The target is MORN repeat containing 2, a protein from the fish group Clupeocephala. Its binding site is a surface of β-strands rich in aromatic side chains, bordered by loops that carry polar and charged residues.

Target sequence: MRKGSGTQTSASGVTYTGEWDNDKMNGRGTLTHPSGAIYSGLFRDNMYHGKGTYRFPDGTEYTGTFNNNRFEGEGEFTDSQGLVWTGMFHNKAALGLKLKVNMPLFVLNFIRLTCFKEEGKR

Starting minibinder, 75 residues: GIEVRLEKVSDTEVKIIRKDLETGEEKVQYVPAPENKEIILMNIYEPEENPFVFLYRDKNTGEYSLEQTDIPPQQ

Computed backbone of the complex, before any changes:
């Protein structure tokens, strides 16, 4: 029965480094997929559960709460342009994502004014 | 094994390509986006229970949404 910390690579190439209990991934760990996707965070009985970050191979990522592998609760999604969106996940979705502002206020206001000026004459 | 790829056909349609790695045979499935939504990003999420993740923009409201979904092979 595996307990404590360790590294295991499956036949399919999935690699786990982290805590174990009862021969299952339990506690803090990192799971690397052959595709290049990486989960780092908490596990419960071989599933993503609790706080964690899932990074897709293209560099986009979700950081937040996981429940039995699913995104759930408050979370942040970083898109392909590096913009961070926040939302509340329920039933496998987050509707009405909000941009997390990391820019100086004057730059953000300029963007809004420019968008208003492009409002149609047609 | 089966290798799964996603290709964006248009802002409202995705192509799922499932390749049998032992035979090289590819099976293609075309799937429309949900009503009134444009596909911004798409990715494959591992584990396999909900393998597809889409970032959509609603055409009417401009709201963005991130959805995890499973799209089974066509019969």

The binder meets this site with strands 4 to 6 and the loop after strand 4. Each mutant is made from the running best and compared with it. All structures and binding effects are computed, not measured.

## Mutant 1

The replacement p.Gln68Trp alters a strand 6 glutamine that packs against target Phe71 and hydrogen-bonds to the backbones of target Phe71 and Lys92. Predicted binding is reduced. The mutant cannot be placed reliably on the target, so its contacts are unknown, but a bulky indole may be a poor substitute for an amide that reaches the target backbone.

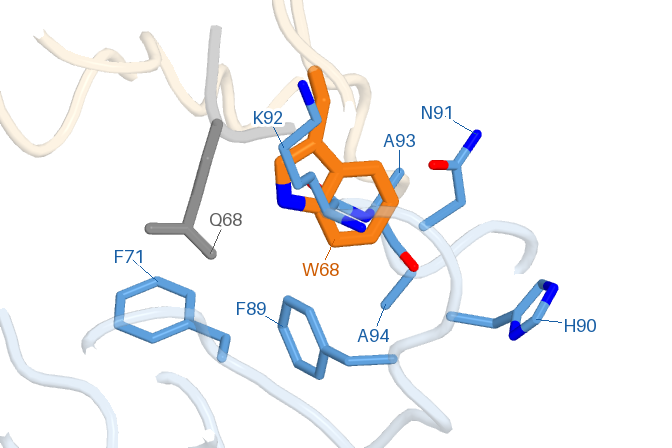
The p.Gln68Trp mutant overlaid on the earlier pose, with the old side chain gray, the new one orange, and target residues including Phe71 and Lys92 blue. Each close-up shows one of several predicted models, with close polar atoms joined by dashes; a bond that most other predictions lack is treated as absent in the text.

## Mutant 2

In strand 5, p.Leu55Phe replaces a leucine that touches target Phe77. Predicted binding is greatly improved, and this becomes the running best. The phenylalanine keeps that contact and also reaches target Trp85 and Leu97, although binder Tyr64 stops packing against the latter. The larger ring probably fills this hydrophobic patch more completely.

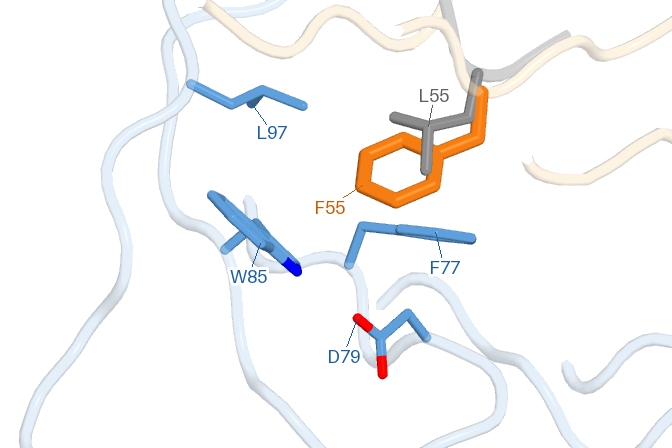
The p.Leu55Phe replacement with target Phe77, Asp79, Trp85 and Leu97.

## Mutant 3

The charge reversal p.Glu22Lys affects a loop residue with no persistent target contact. Predicted binding is essentially unchanged, and the replacement is not kept. Lysine makes no lasting contact either, so the charge is probably too distant to matter.

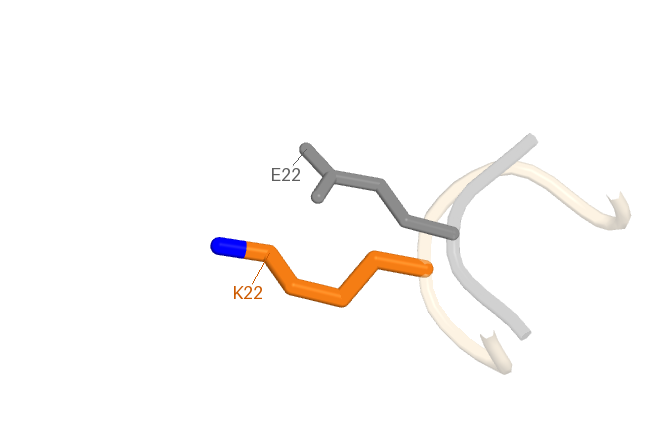
The p.Glu22Lys replacement, with no target residue near enough to draw.

## Mutant 4

The pair p.Asn43Asp/p.Glu67Asp changes strands 4 and 6. Binder Asn43 rests on target Phe56 and hydrogen-bonds to target Asp58, while binder Glu67 touches target Ala93 and Leu95. The mutant ranks lower. Binder Asp43 gains a hydrogen bond to target Thr60 but brings its negative charge close to target Asp58, and binder Asp67 reaches only target Ala93. Repulsion is a plausible cause, though neither replacement is tested alone.

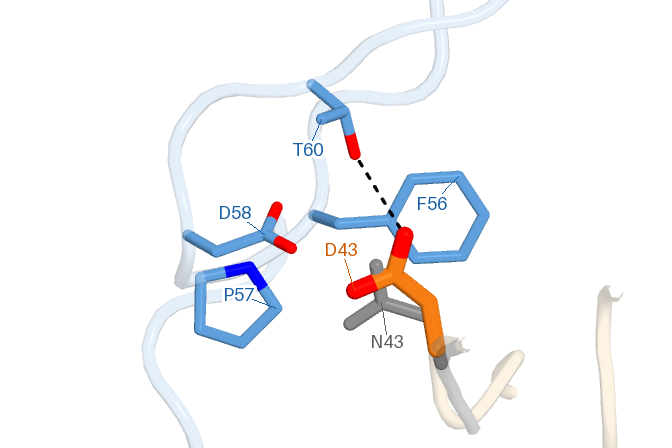
The p.Asn43Asp replacement with target Phe56, Pro57, Asp58 and Thr60.

## Mutant 5

With p.Asn43Leu/p.Phe55Leu, leucines replace the asparagine bonded to target Asp58 and the ring spanning target Phe77, Trp85 and Leu97. The combination is computed to be unfavorable. Binder Leu43 lies against target Phe56, Thr60 and Phe77 without the hydrogen bond, while binder Leu55 touches only target Trp85. Undoing the earlier gain at position 55 could explain the result, so the effect of Leu43 remains uncertain.

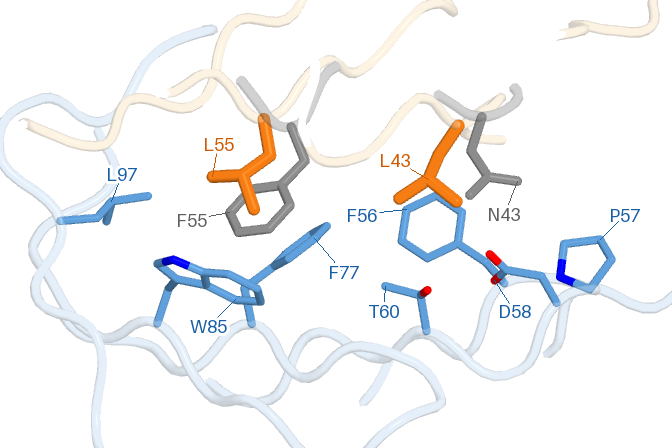
The p.Asn43Leu/p.Phe55Leu pair with target Phe56, Asp58, Thr60, Phe77 and Trp85.

## Mutant 6

Both replacements in p.Tyr45Phe/p.Pro47Ala fall in the loop after strand 4. The tyrosine sits among target Tyr48, Tyr54, Phe56, Asn69 and Phe71, hydrogen-bonding to the Asn69 backbone. The proline touches target Tyr48 and Asn69.

The mutant ranks higher, and both replacements are carried forward. Binder Phe45 loses the hydrogen bond but adds target Phe66 to its neighbors, while binder Ala47 retains only target Asn69. Binder Gln68 now bonds to the target Asn69 backbone, and binder Asn50 to target Lys92. The aromatic cluster may prefer a ring without a hydroxyl, or the loop may settle better without proline.

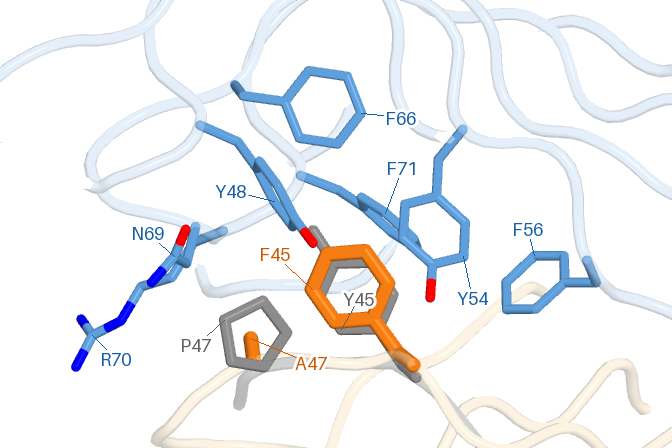
The p.Tyr45Phe/p.Pro47Ala pair with target Tyr48, Tyr54, Phe56, Phe66, Asn69 and Phe71.

## Mutant 7

In strand 6, p.Ser65Ala removes the hydroxyl from a serine lying against target Leu95. Predicted binding is sharply reduced. Alanine touches the same leucine, and the contacts do not explain the loss.

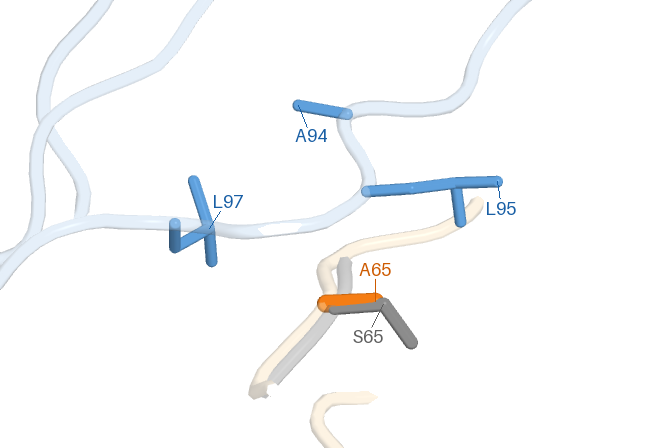
The p.Ser65Ala replacement with target Ala94, Leu95 and Leu97.

## Mutant 8

The pair p.Asn36Gly/p.Pro51Met changes a loop residue and a strand 5 residue, neither in regular contact with the target. Predicted binding is improved, giving a new running best. Binder Gly36 still makes no lasting contact, and binder Met51 only grazes target Arg70.

Nearby contacts shift, however. Binder Glu46 gains a backbone hydrogen bond with target His33, and binder Glu48 bonds to target Asn69, while a few contacts disappear, including the bond from binder Asn50 to target Lys92. The benefit may be indirect, through adjustment of this loop, and cannot be assigned to either replacement.

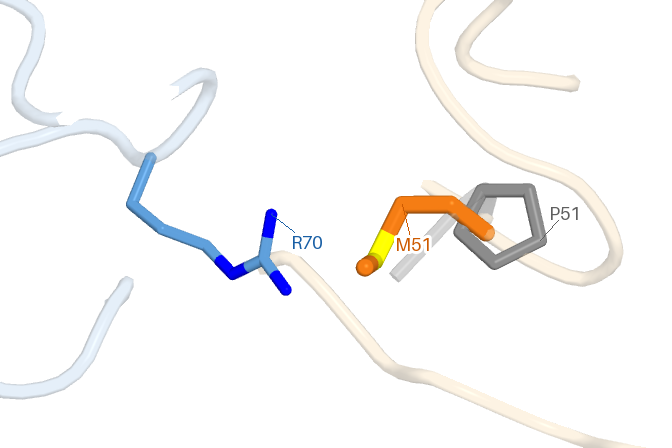
The p.Pro51Met replacement with target Arg70.

## Mutant 9

Two positive charges enter with p.Glu48Arg/p.Leu66Lys. The loop glutamate hydrogen-bonds to target Asn69 and forms a salt bridge with target Arg70. The strand 6 leucine sits against target Phe71, Phe77 and Phe89. This mutant ranks far lower and yields no dependable model of the complex. Burying lysine among phenylalanines would be costly, and arginine could repel target Arg70, so either may contribute.

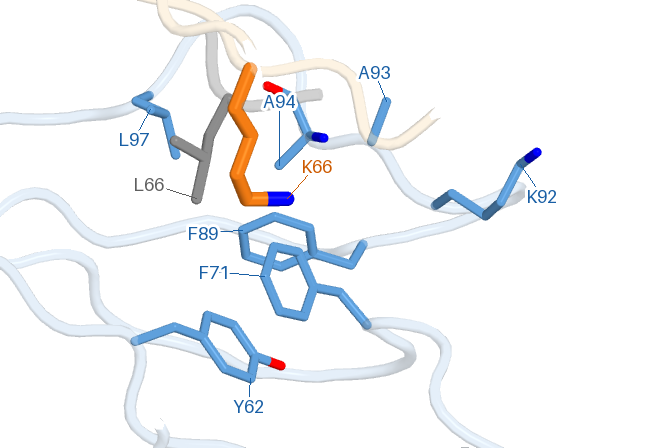
The p.Leu66Lys replacement overlaid on the earlier pose, with target Tyr62, Phe71, Phe89 and Ala94.

## Mutant 10

The pair p.Glu46Asp/p.Gln68Leu alters two polar residues. Binder Glu46 hydrogen-bonds to target Ser35, packs against target His33 and makes backbone hydrogen bonds with target His33, Tyr48 and Tyr54. The side chain of binder Gln68 bonds to the backbones of target Asn69 and Phe71.

The pair is computed to be strongly unfavorable. Binder Asp46 holds no stable contact, suggesting that it is too short despite its conserved charge. Binder Leu68 keeps the backbone pairing with target Lys92 but cannot make the amide's hydrogen bonds. Both losses may matter.

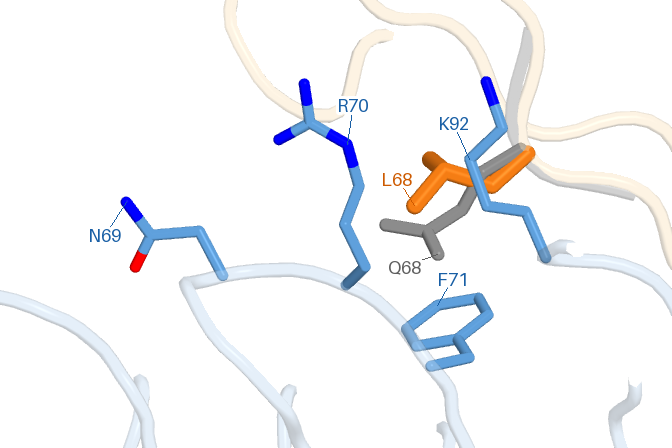
The p.Gln68Leu replacement with target Asn69, Arg70, Phe71 and Lys92.

## Mutant 11

In p.Glu46Ile/p.Glu48Asp, the first glutamate comes from beside target His33 and Ser35, and the second from beside target Asn69 and Arg70. Predicted binding is greatly reduced. Binder Ile46 touches target His33 and Tyr54 but lacks the bond to target Ser35, and binder Asp48 loses steady contact altogether. The loop seems to need both reach and polarity, although the two effects are not separated.

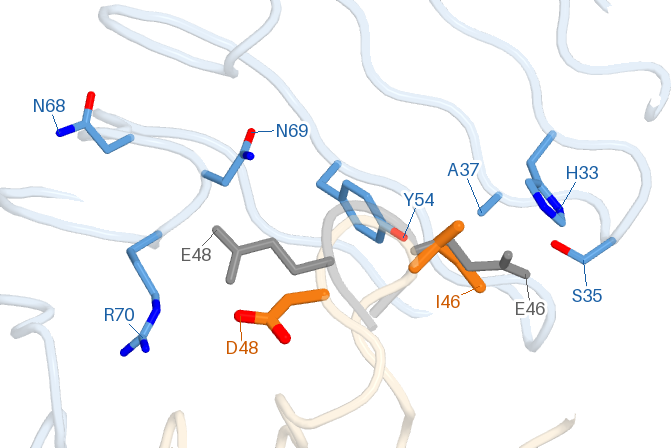
The p.Glu46Ile/p.Glu48Asp pair with target His33, Ser35, Tyr54, Asn69 and Arg70.

## Mutant 12

The pair p.Phe55Trp/p.Ser65Asn enlarges the ring on target Phe77, Trp85 and Leu97 and the residue on target Leu95. Predicted binding is about unchanged, so the running best stays. Both new residues keep these partners, and binder Asn65 adds a hydrogen bond to the target Gly96 backbone, while binder Glu46 loses some backbone bonds. Each replacement may be tolerated, or their effects may cancel.

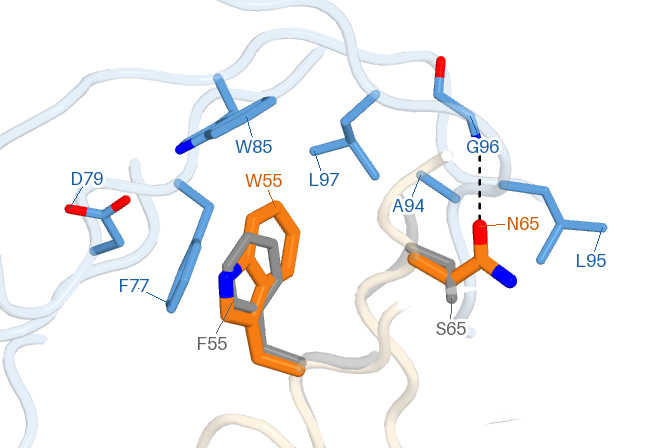
The p.Phe55Trp/p.Ser65Asn pair with target Phe77, Trp85, Leu95, Gly96 and Leu97.

## Mutant 13

Within strand 5, p.Val53Leu/p.Phe55Leu replaces a valine touching target Phe56 and Phe71 and the ring touching target Phe77, Trp85 and Leu97. The mutant ranks much lower. Binder Leu53 additionally reaches target Phe77, but binder Leu55 only brushes target Phe77 and Leu97. Extra bulk at position 53 apparently cannot stand in for the aromatic ring at 55.

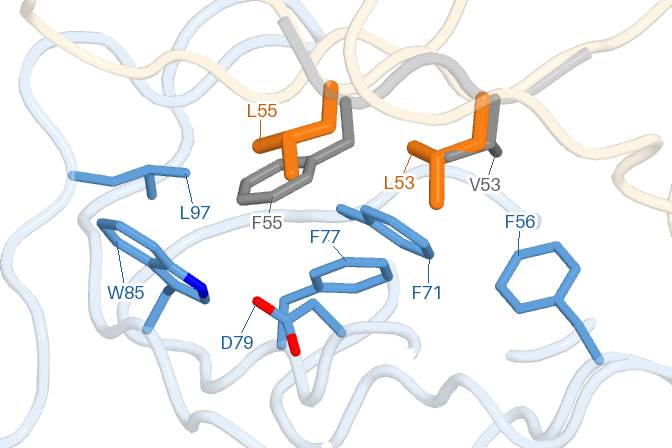
The p.Val53Leu/p.Phe55Leu pair with target Phe56, Phe71, Phe77, Trp85 and Leu97.

## Mutant 14

The pair p.Leu41Asp/p.Glu48Trp replaces a strand 4 leucine lying on target Phe77, Asp79 and Ser80, and the glutamate bonded to target Asn69 and Arg70. It is computed to be unfavorable. Binder Asp41 hydrogen-bonds to target Ser80 but leaves target Phe77, while binder Trp48 merely packs against the glutamate's former partners. The new contacts probably do not repay the lost hydrophobic packing, the lost salt bridge, or both.

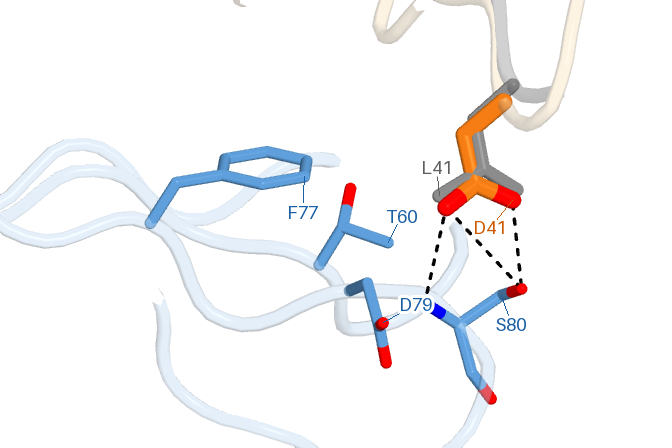
The p.Leu41Asp replacement with target Thr60, Phe77, Asp79 and Ser80.

## Mutant 15

The single replacement p.Gln68Asp changes the amide bonded to the backbones of target Asn69 and Phe71. Predicted binding is reduced by a large margin. Aspartate forms a salt bridge with target Arg70 but loses those bonds, and binder Glu46 lets go of target His33 and Ser35. Together with the tryptophan and leucine mutants, this suggests that the position needs glutamine's length and ability to donate hydrogen bonds.

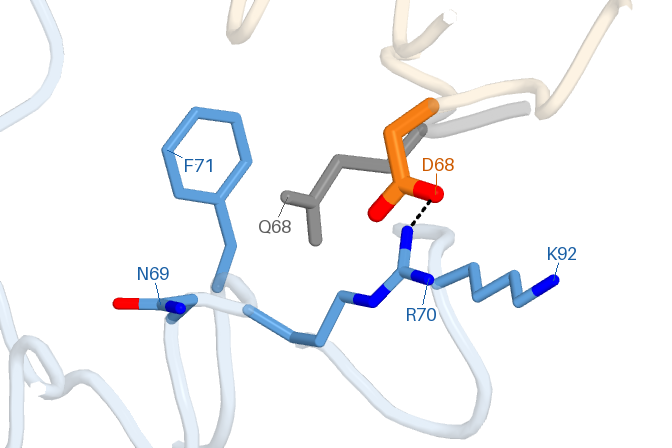
The p.Gln68Asp replacement with target Asn69, Arg70, Phe71 and Lys92.

## Mutant 16

With p.Leu41Arg/p.Phe55Arg, arginines replace two hydrophobic residues that both touch target Phe77. The mutant ranks lower. Binder Arg41 forms a salt bridge with target Asp58. Binder Arg55 forms one with target Glu119 and stays on target Phe77, but loses target Trp85 and Leu97. The ion pairs appear to be worth less than the packing they displace.

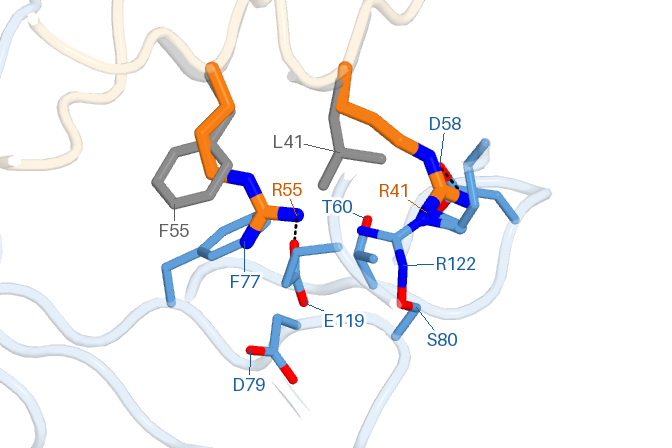
The p.Leu41Arg/p.Phe55Arg pair with target Asp58, Phe77, Asp79 and Glu119.

## Mutant 17

The replacement p.Glu46Leu changes only the loop glutamate that engages target His33, Ser35, Tyr48 and Tyr54. It is computed to be unfavorable. Leucine touches target Asn69 instead, binder Ala47 loses its packing, and binder Glu48 loses its hydrogen bond. Glutamate's polar contacts probably help hold the whole loop in place.

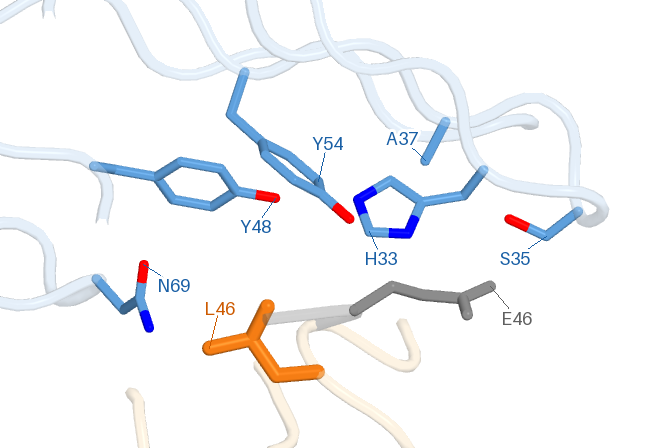
The p.Glu46Leu replacement with target His33, Ser35, Tyr48, Tyr54 and Asn69.

## Mutant 18

The pair p.Glu46Gly/p.Leu66Phe removes the side chain reaching target His33 and Ser35 and enlarges the one among target Phe71, Phe77 and Phe89. Predicted binding is greatly reduced, and the modelled complex is too uncertain to give contacts. Glycine may loosen the loop and phenylalanine may crowd its aromatic neighbors, but their contributions cannot be told apart.

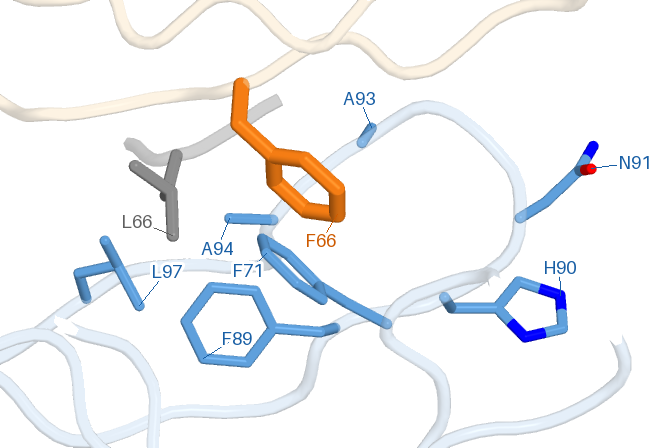
The p.Leu66Phe replacement overlaid on the earlier pose, with target Phe71, Phe89, Ala94 and Leu97.

## What the target wants from a binder

The best design overall is mutant 8, which carries p.Asn36Gly/p.Tyr45Phe/p.Pro47Ala/p.Pro51Met/p.Leu55Phe. It ranks far higher than the starting design, and its interface is predicted with confidence.

Final sequence: GIEVRLEKVSDTEVKIIRKDLETGEEKVQYVPAPEGKEIILMNIFEAEENMFVFFYRDKNTGEYSLEQTDIPPQQ

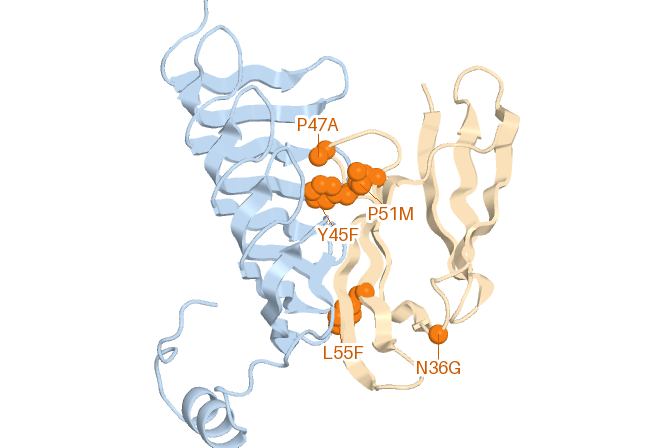
The final complex, with the target pale blue, the binder pale orange, and side chains that differ from the start as orange spheres.

The predictions favor a hydrophobic center of binder Leu41, Phe45, Val53, Phe55 and Leu66 over the target's aromatic surface. The clearest gain comes from phenylalanine at 55, where tryptophan may also serve. Alongside this center, binder Tyr64, Leu66 and Gln68 pair their backbones with the target segment from Lys92 to Leu97.

Around the edge, the predictions favor polar binder side chains of suitable length, most clearly glutamate at 46 and glutamine at 68. Glutamate at 48 and asparagine at 43 are supported only by paired replacements. Serine is strongly preferred to alanine at 65, for no evident structural reason. Replacing the binder prolines at 47 and 51 accompanies predicted gains, though neither change is isolated.

The predictions argue against charges in the hydrophobic center, an acid beside target Asp58, and shortening the binder's loop glutamates. A new salt bridge does not improve predicted binding in these mutants when it comes at the expense of existing packing or hydrogen bonds.